Mutational analysis of a nanobody designed against a HIRAN domain-containing protein

The target was a HIRAN domain-containing protein from Burkholderiales, modelled with this sequence: MEPAAPAVDASIFTLLGGTTIPDRAAIVRAECREGSRVELRRRDASSSHIDVWLECRPRLPLMRAWKMIGHVPEGTAAALLPLADERSTVIAHGTVRTVYAPTGRNEAVVTVEIRPQTQG

The starting nanobody, numbered sequentially rather than by an antibody scheme, was: EVQLVESGGGLVQAGGSLRLSCAASGSRSSVFVQRWYRQAPGKQRELVASITSRGRTKYVDSVKGRFTISRDNAENTLYLQMNSLKPEDTAVYYCWDFQNGINSDPYWGQGTQVTVSS

Predicted starting complex, target first:
Amino acid sequence: MEPAAPAVDASIFTLLGGTTIPDRAAIVRAECREGSRVELRRRDASSSHIDVWLECRPRLPLMRAWKMIGHVPEGTAAALLPLADERSTVIAHGTVRTVYAPTGRNEAVVTVEIRPQTQG
Amino acid sequence: EVQLVESGGGLVQAGGSLRLSCAASGSRSSVFVQRWYRQAPGKQRELVASITSRGRTKYVDSVKGRFTISRDNAENTLYLQMNSLKPEDTAVYYCWDFQNGINSDPYWGQGTQVTVSS
């Protein structure tokens, strides 16, 4: 029996929505850098929304701390959700490519490169 | 700007076959994923089939084994081969195209009617 070749779809770039909400802008300003890891999570089982969680520096060694900083735009979410396992909360992983988060303001702008989930 | 034009719809008896085409024209970035959706009277638009840039396909359960999505990159044309048609497949079928890039807006075709008589 021949194993299926890994199905590696191209990366997709997107601008995050909702990063200007004060709590999220503060997280972006403090924690979000080019190269930071993000995790795309289904908001809930019936949702058409994908939330973006930022990997933050943990206070304890070897522990990951994740904070939600925004969401994927509606069109991008529509492209990604049907490609993901219906039972998976984690849709995809990504890397922050640009960050603009000025001190003292809630103008947080983040773009990410998303790698769709590959083979199981 | 991309324009999508469907064709191949029509009236067919149950058990019959149709092939829908969706021709793309205009400036295009790299395609990320293409799909067929359908909308029956009084119902919400539903996903029928997807094909990714690498050729991975996915189908709604009700059409698995009967419908096949495919793409001809040289002709910029997306296809839906529909076999063993049932009256429940009656709907307006729309092609849908999402391109890789910062632009997050998908493109929709105008739709083509498929009517399956019993």

All structures and changes in binding described here were computed, and none was measured.

The first mutant changed Phe32 to Trp in the nanobody's CDR1, and predicted affinity increased greatly. Phe32 had rested against target residues Ile12, Ala79, Leu80, Leu83 and Pro116. The indole kept these contacts and added a hydrogen bond to the target's Ala10 backbone, so it probably filled the hydrophobic site better while supplying a donor that phenylalanine lacks. This mutant became the incumbent, the design on which further mutations were made and judged.

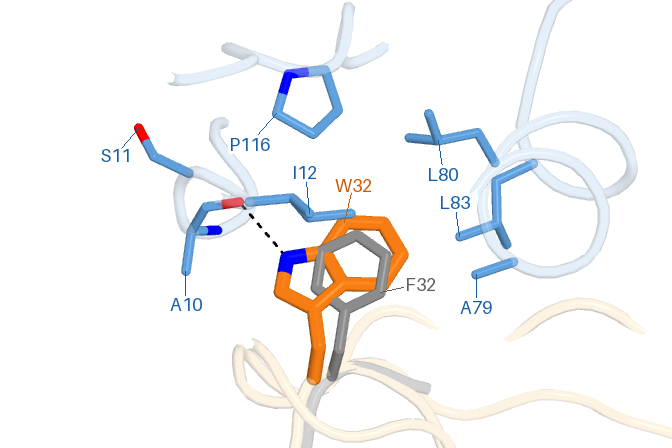
Phe32 to Trp, with the old side chain gray, the new one orange, and target residues including Ala10, Ile12 and Leu83 blue. Throughout, dashed lines are the polar contacts of just the one model drawn; the text follows the consensus of the predictions, so the two can differ.

Mutating Arg35 to Asn in CDR1 was predicted to be strongly deleterious. Arginine had hydrogen-bonded to the backbone of Ala78 and Ala79 in a target helix and lain against its Pro82. The shorter asparagine only grazed Ala78, apparently unable to span the gap, and the mutant was set aside.

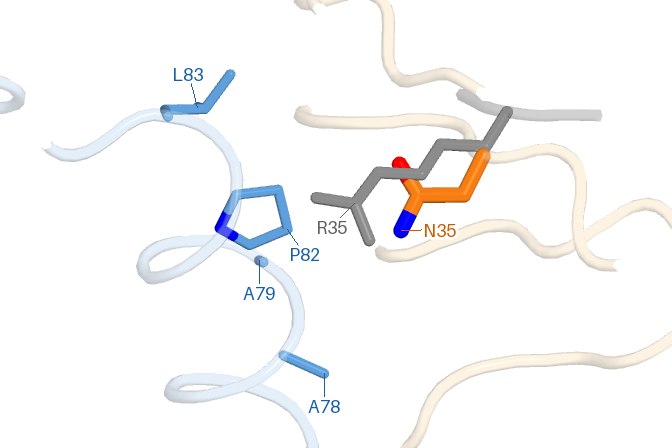
Arg35 to Asn beside target Ala78, Ala79 and Pro82.

With Arg56 to Trp in CDR2, computed binding went down. A salt bridge to the target's Asp9 gave way to a marginal contact, suggesting that a neutral ring could not replace the positive charge. Arg56 was retained.

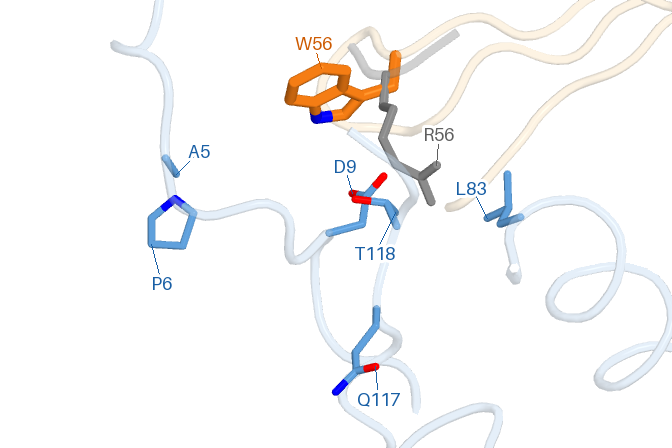
Arg56 to Trp near target Asp9, Leu83 and Gln117.

Val33 to Ala, in CDR1, was predicted to stabilize the complex. Valine had touched the target's Ala79, whereas alanine made no consistent contact, so the contacts did not explain the gain. A smaller side chain may have eased crowding beside the helix. The new incumbent carried Trp32 and Ala33.

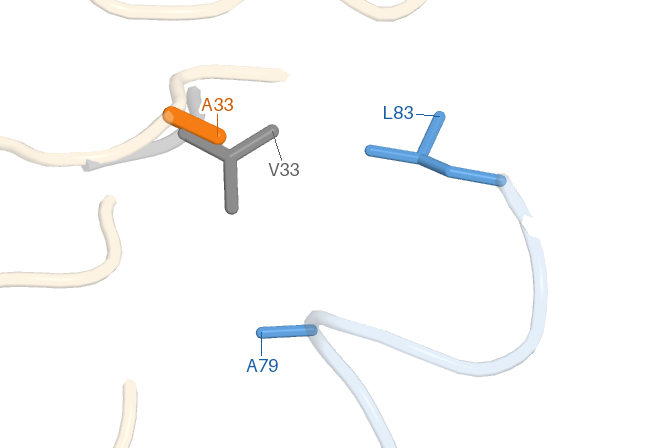
Val33 to Ala with target Ala79 and Leu83.

The next mutant combined Arg54 to Ser in CDR2 with Ser104 to Thr in CDR3, and the modelled interaction got weaker. Ser54 traded arginine's hydrogen bond to the target's Val8 backbone for bonds to Asp9. Position 104, previously at the fringe, gained a backbone hydrogen bond with target Thr76. However, the binder's Trp32 lost contact with target Leu83 and Pro116, which may have outweighed these additions. Neither mutation was kept.

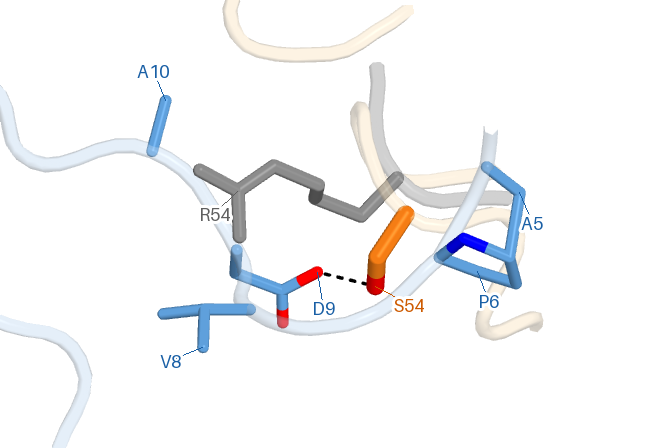
Arg54 to Ser in the double mutant, with target Val8, Asp9 and Ala10.

Predicted affinity decreased sharply on changing Arg56 to Lys. Although still positive, lysine lay against the target's Gln119 and made no salt bridge with Asp9, while the binder's Trp32 lost some hydrophobic contacts. The reach and shape of the guanidinium group seemed to matter as well as its charge.

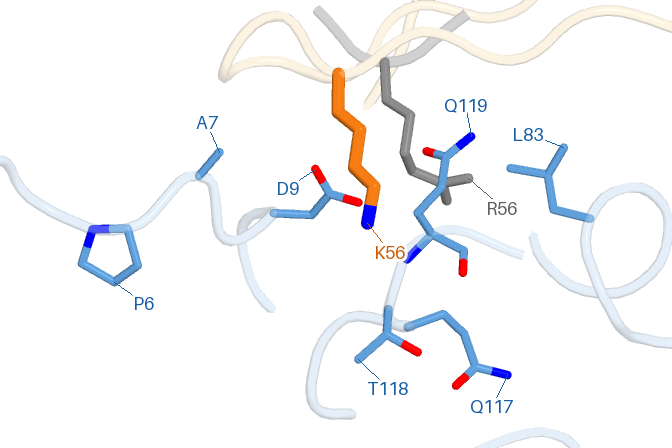
Arg56 to Lys among target Asp9, Gln117 and Gln119.

Arg54 to Ser, this time alone, was predicted to destabilize the complex. Serine again bonded to the target's Asp9 in place of the Val8 backbone, and the binder's Arg35 and Lys58 lost hydrogen bonds to the target helix. The serine was therefore unfavorable even without Thr104, and Arg54 stayed.

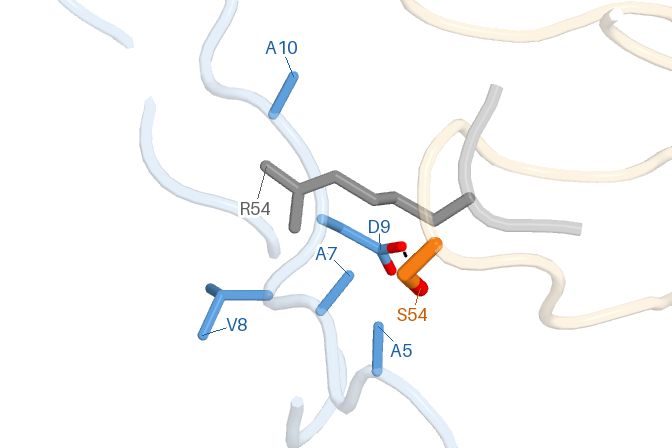
Arg54 to Ser alone, with target Val8, Asp9 and Ala10.

When Arg54 to Tyr was paired with Asn100 to Leu in CDR3, computed binding went down steeply. Arg54 had hydrogen-bonded to the target backbone at Val8, and Asn100 at Ser11 and Phe13. The mutant could not be placed reliably on the target, leaving its contacts unknown. A leucine side chain cannot form such bonds, but the loss could not be assigned to either mutation.

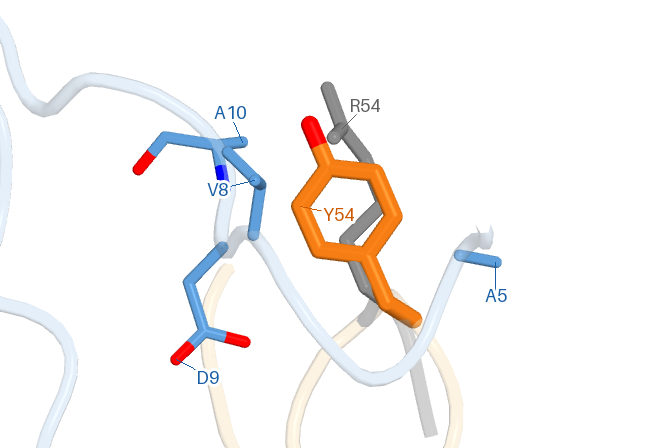
Arg54 to Tyr, overlaid on the incumbent's pose, near target Val8, Asp9 and Ala10.

Arg35 to Pro made the modelled interaction much weaker, and no dependable binding geometry emerged. Proline cannot reproduce arginine's hydrogen bonds to target Ala78 and Ala79, and it may also have distorted the nanobody strand that carried it.

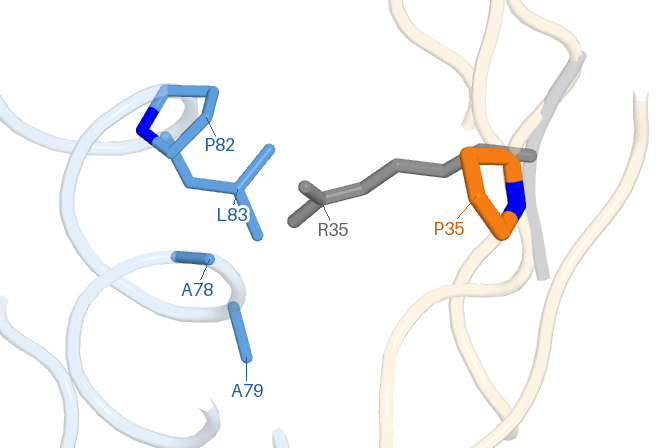
Arg35 to Pro, overlaid on the incumbent's pose, near target Ala78, Ala79 and Pro82.

Arg56 to Trp was repeated with Ala33 now present and was predicted to be highly deleterious. The ring settled against the target's Thr118, but the salt bridge to Asp9 was again missing, and the new contact appeared to be poor compensation.

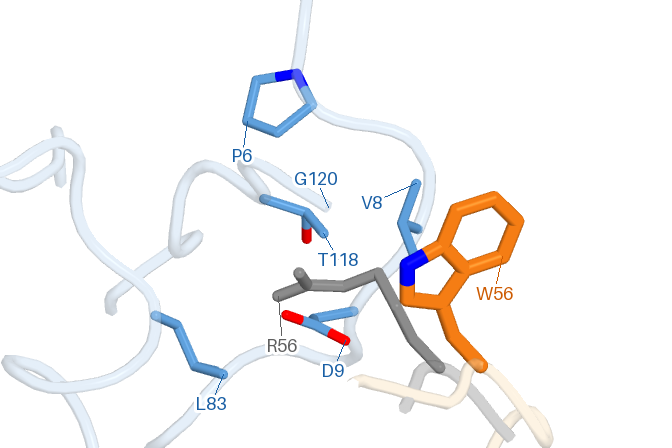
Arg56 to Trp with target Asp9, Leu83 and Thr118.

Changing Thr52 to Asn in CDR2 decreased predicted affinity. Both residues touched and hydrogen-bonded to the target's Asp9, so the cause may have lain nearby: the binder's Arg54 lost contact with Asp9, and Arg35 lost its bond to target Ala78. The longer amide perhaps fitted less neatly than threonine.

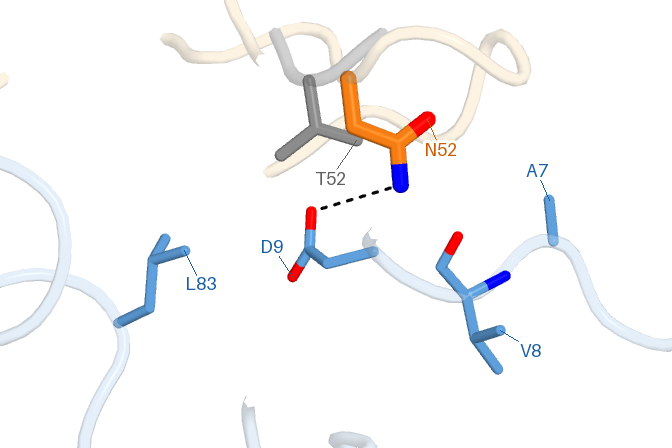
Thr52 to Asn beside target Val8, Asp9 and Leu83.

At the same position, Thr52 to Arg was predicted to destabilize the complex severely. Arginine replaced the hydrogen bond to target Asp9 with a salt bridge and also reached target Leu83 and the Gln117 backbone. These apparent gains did not account for the result. One possibility was the cost of fitting another long cation beside the binder's Arg54 and Arg56. The incumbent kept Thr52.

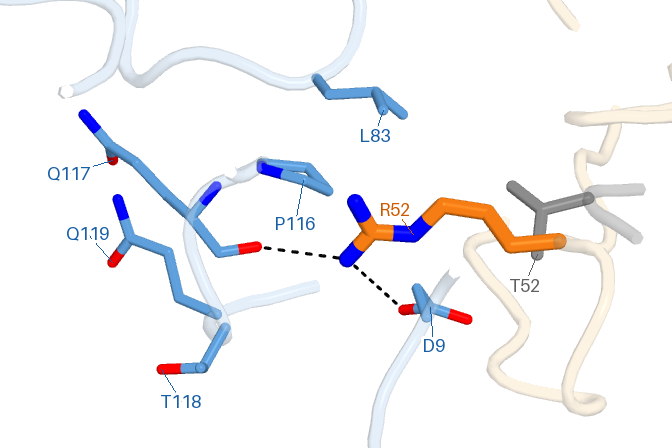
Thr52 to Arg among target Asp9, Leu83 and Gln117.

Arg35 to Asn was then combined with Lys58 to Arg in CDR2, and computed binding went up. Asn35 again gave up the bonds to the target helix. Arg58 lay against target Pro82 and Leu83 without lysine's hydrogen bond to the Pro82 backbone, and the binder's Leu47 and Ser50 also came into contact with that proline. Closer packing may thus have replaced the polar anchors. Arg58 was never tested alone, and the earlier Asn35 mutant still had Val33, so the gain could be credited only to the pair. Both joined Trp32 and Ala33 in the incumbent.

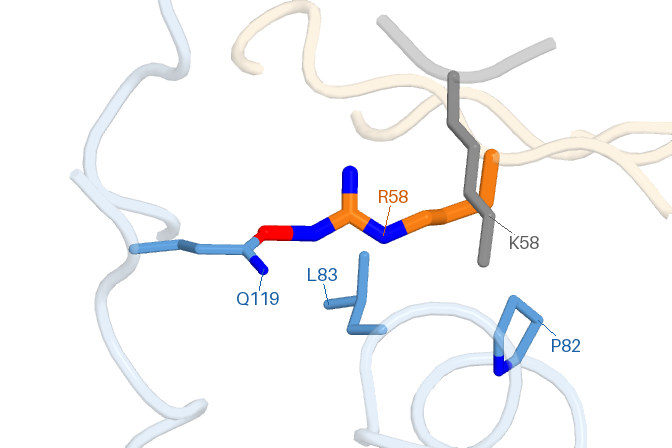
Lys58 to Arg with target Pro82, Leu83 and Gln119.

A mutant carrying Ser50 to Arg in CDR2 and Phe98 to Tyr in CDR3 showed a large decrease in predicted affinity. Arg50 exchanged serine's contact with target Pro82 for hydrogen bonds to the helix backbone at Ala78, Ala79 and Leu81, and the binder's Leu47 also left Pro82. Tyr98 preserved the ring's contacts and added a bond to target Thr76. The new bonds seemingly failed to offset the disturbed packing.

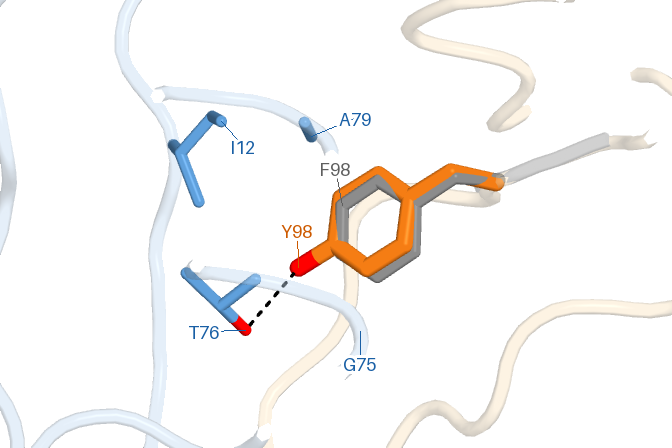
Phe98 to Tyr against target Ile12, Gly75, Thr76 and Ala79.

Ser50 to Arg by itself also made the modelled interaction far weaker. Arginine bonded to the target's Ala79 backbone but lost Pro82, and the binder's Arg56 lost its contacts with target Leu83 and Gln117. The site probably had little room for a long, charged residue. Arg50 was sufficient for a large loss, which left the effect of Tyr98 unresolved.

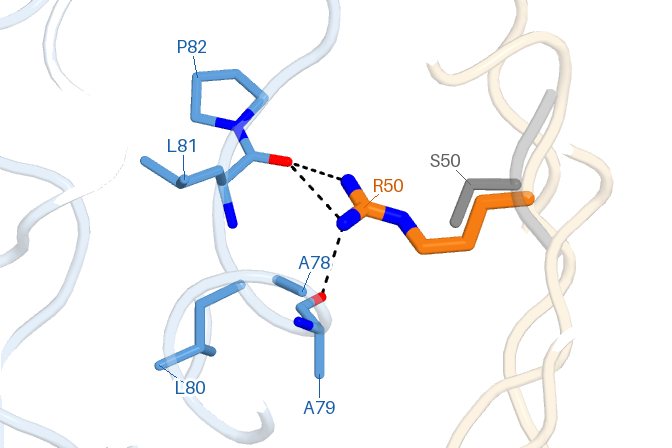
Ser50 to Arg alongside target Ala78, Ala79 and Pro82.

Trp32 to Leu together with Ile102 to Gln in CDR3 was predicted to be severely deleterious, and the mutant had no trustworthy bound model. In the incumbent, Trp32 filled the hydrophobic site, while Ile102 lay across target strand residues Phe13, Thr14, Leu15 and Thr111. Shrinking the former or making the latter polar could each have been costly, but their effects were not separated.

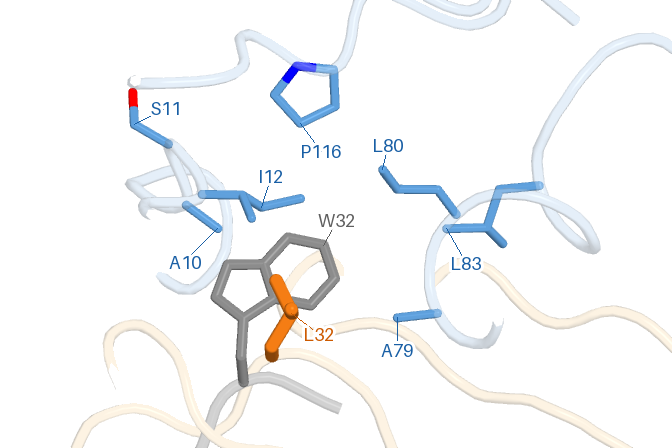
Trp32 to Leu with target Ala10, Ile12, Leu83 and Pro116.

Computed binding went down with Thr52 to Ser. The hydroxyl still bonded to the target's Asp9, but the side chain no longer packed against it, and the binder's Arg56 lost contact with target Leu83. Threonine's methyl group probably helped to seat this part of CDR2.

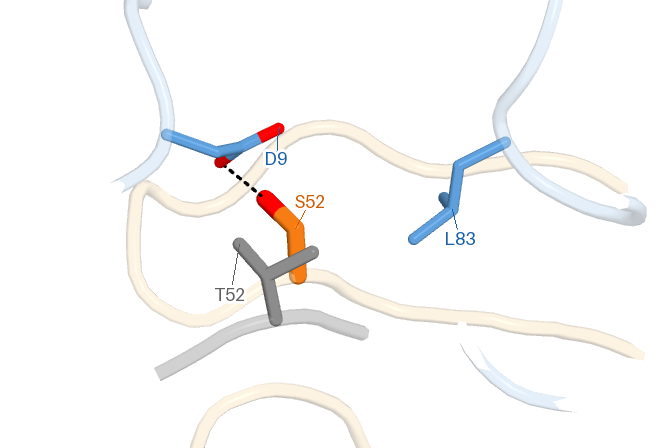
Thr52 to Ser beside target Asp9 and Leu83.

The combination of Ser50 to Val and Phe98 to Met was predicted to destabilize the complex greatly, and its binding mode was uncertain. Ser50 had touched target Pro82, and Phe98 had covered target Ile12, Gly75, Thr76 and Ala79. Crowding by valine, loss of the flat ring, or both might have been responsible.

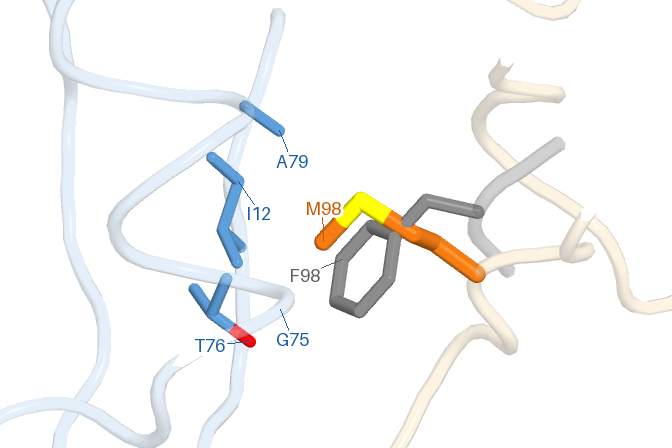
Phe98 to Met with target Ile12, Gly75, Thr76 and Ala79.

Mutating Arg56 to Ser weakened the modelled interaction. In this incumbent, arginine formed the salt bridge to target Asp9, touched target Leu83 and bonded to the Gln117 backbone. Serine offered only a hydrogen bond to Asp9, presumably lacking both the charge and the length required, and was not kept.

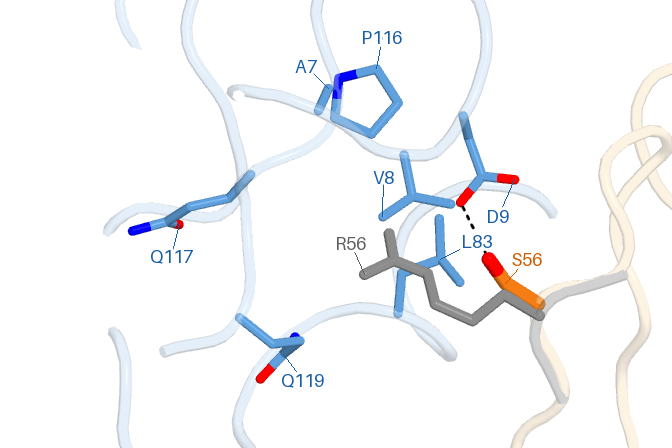
Arg56 to Ser near target Asp9, Leu83 and Gln117.

The best design overall carried Phe32 to Trp, Val33 to Ala, Arg35 to Asn and Lys58 to Arg, and its predicted affinity was far higher than that of the starting nanobody. Its interface was modelled with confidence, and its sequence was: EVQLVESGGGLVQAGGSLRLSCAASGSRSSVWAQNWYRQAPGKQRELVASITSRGRTRYVDSVKGRFTISRDNAENTLYLQMNSLKPEDTAVYYCWDFQNGINSDPYWGQGTQVTVSS

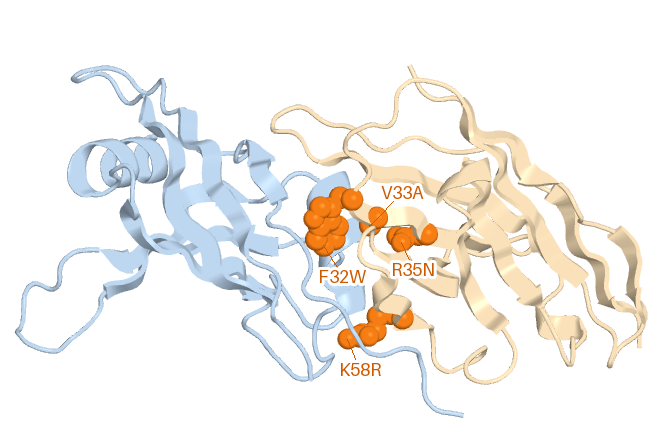
The final complex, with the target pale blue, the binder pale orange and the side chains that differ from the start as orange spheres.

The predictions favored a binder with tryptophan at position 32, filling the target's hydrophobic site around Ile12, Ala79, Leu83 and Pro116 while bonding to the Ala10 backbone, and with a small residue beside it at 33. Around target Asp9 they favored the binder's Thr52, Arg54 and Arg56, where every replacement tried was predicted to be deleterious, including conservative ones. Against target Pro82 they favored a compact Ser50, with Asn35 and Arg58 taken together. In CDR3, the aromatic Phe98, backbone-bonding Asn100 and hydrophobic Ile102 completed the modelled interface, although none was mutated alone. The predictions argued against arginine at 50 or 52, proline at 35, and removing Arg35 without a compensating change. Extra hydrogen bonds or salt bridges were no assurance of higher predicted affinity, particularly when existing packing was lost.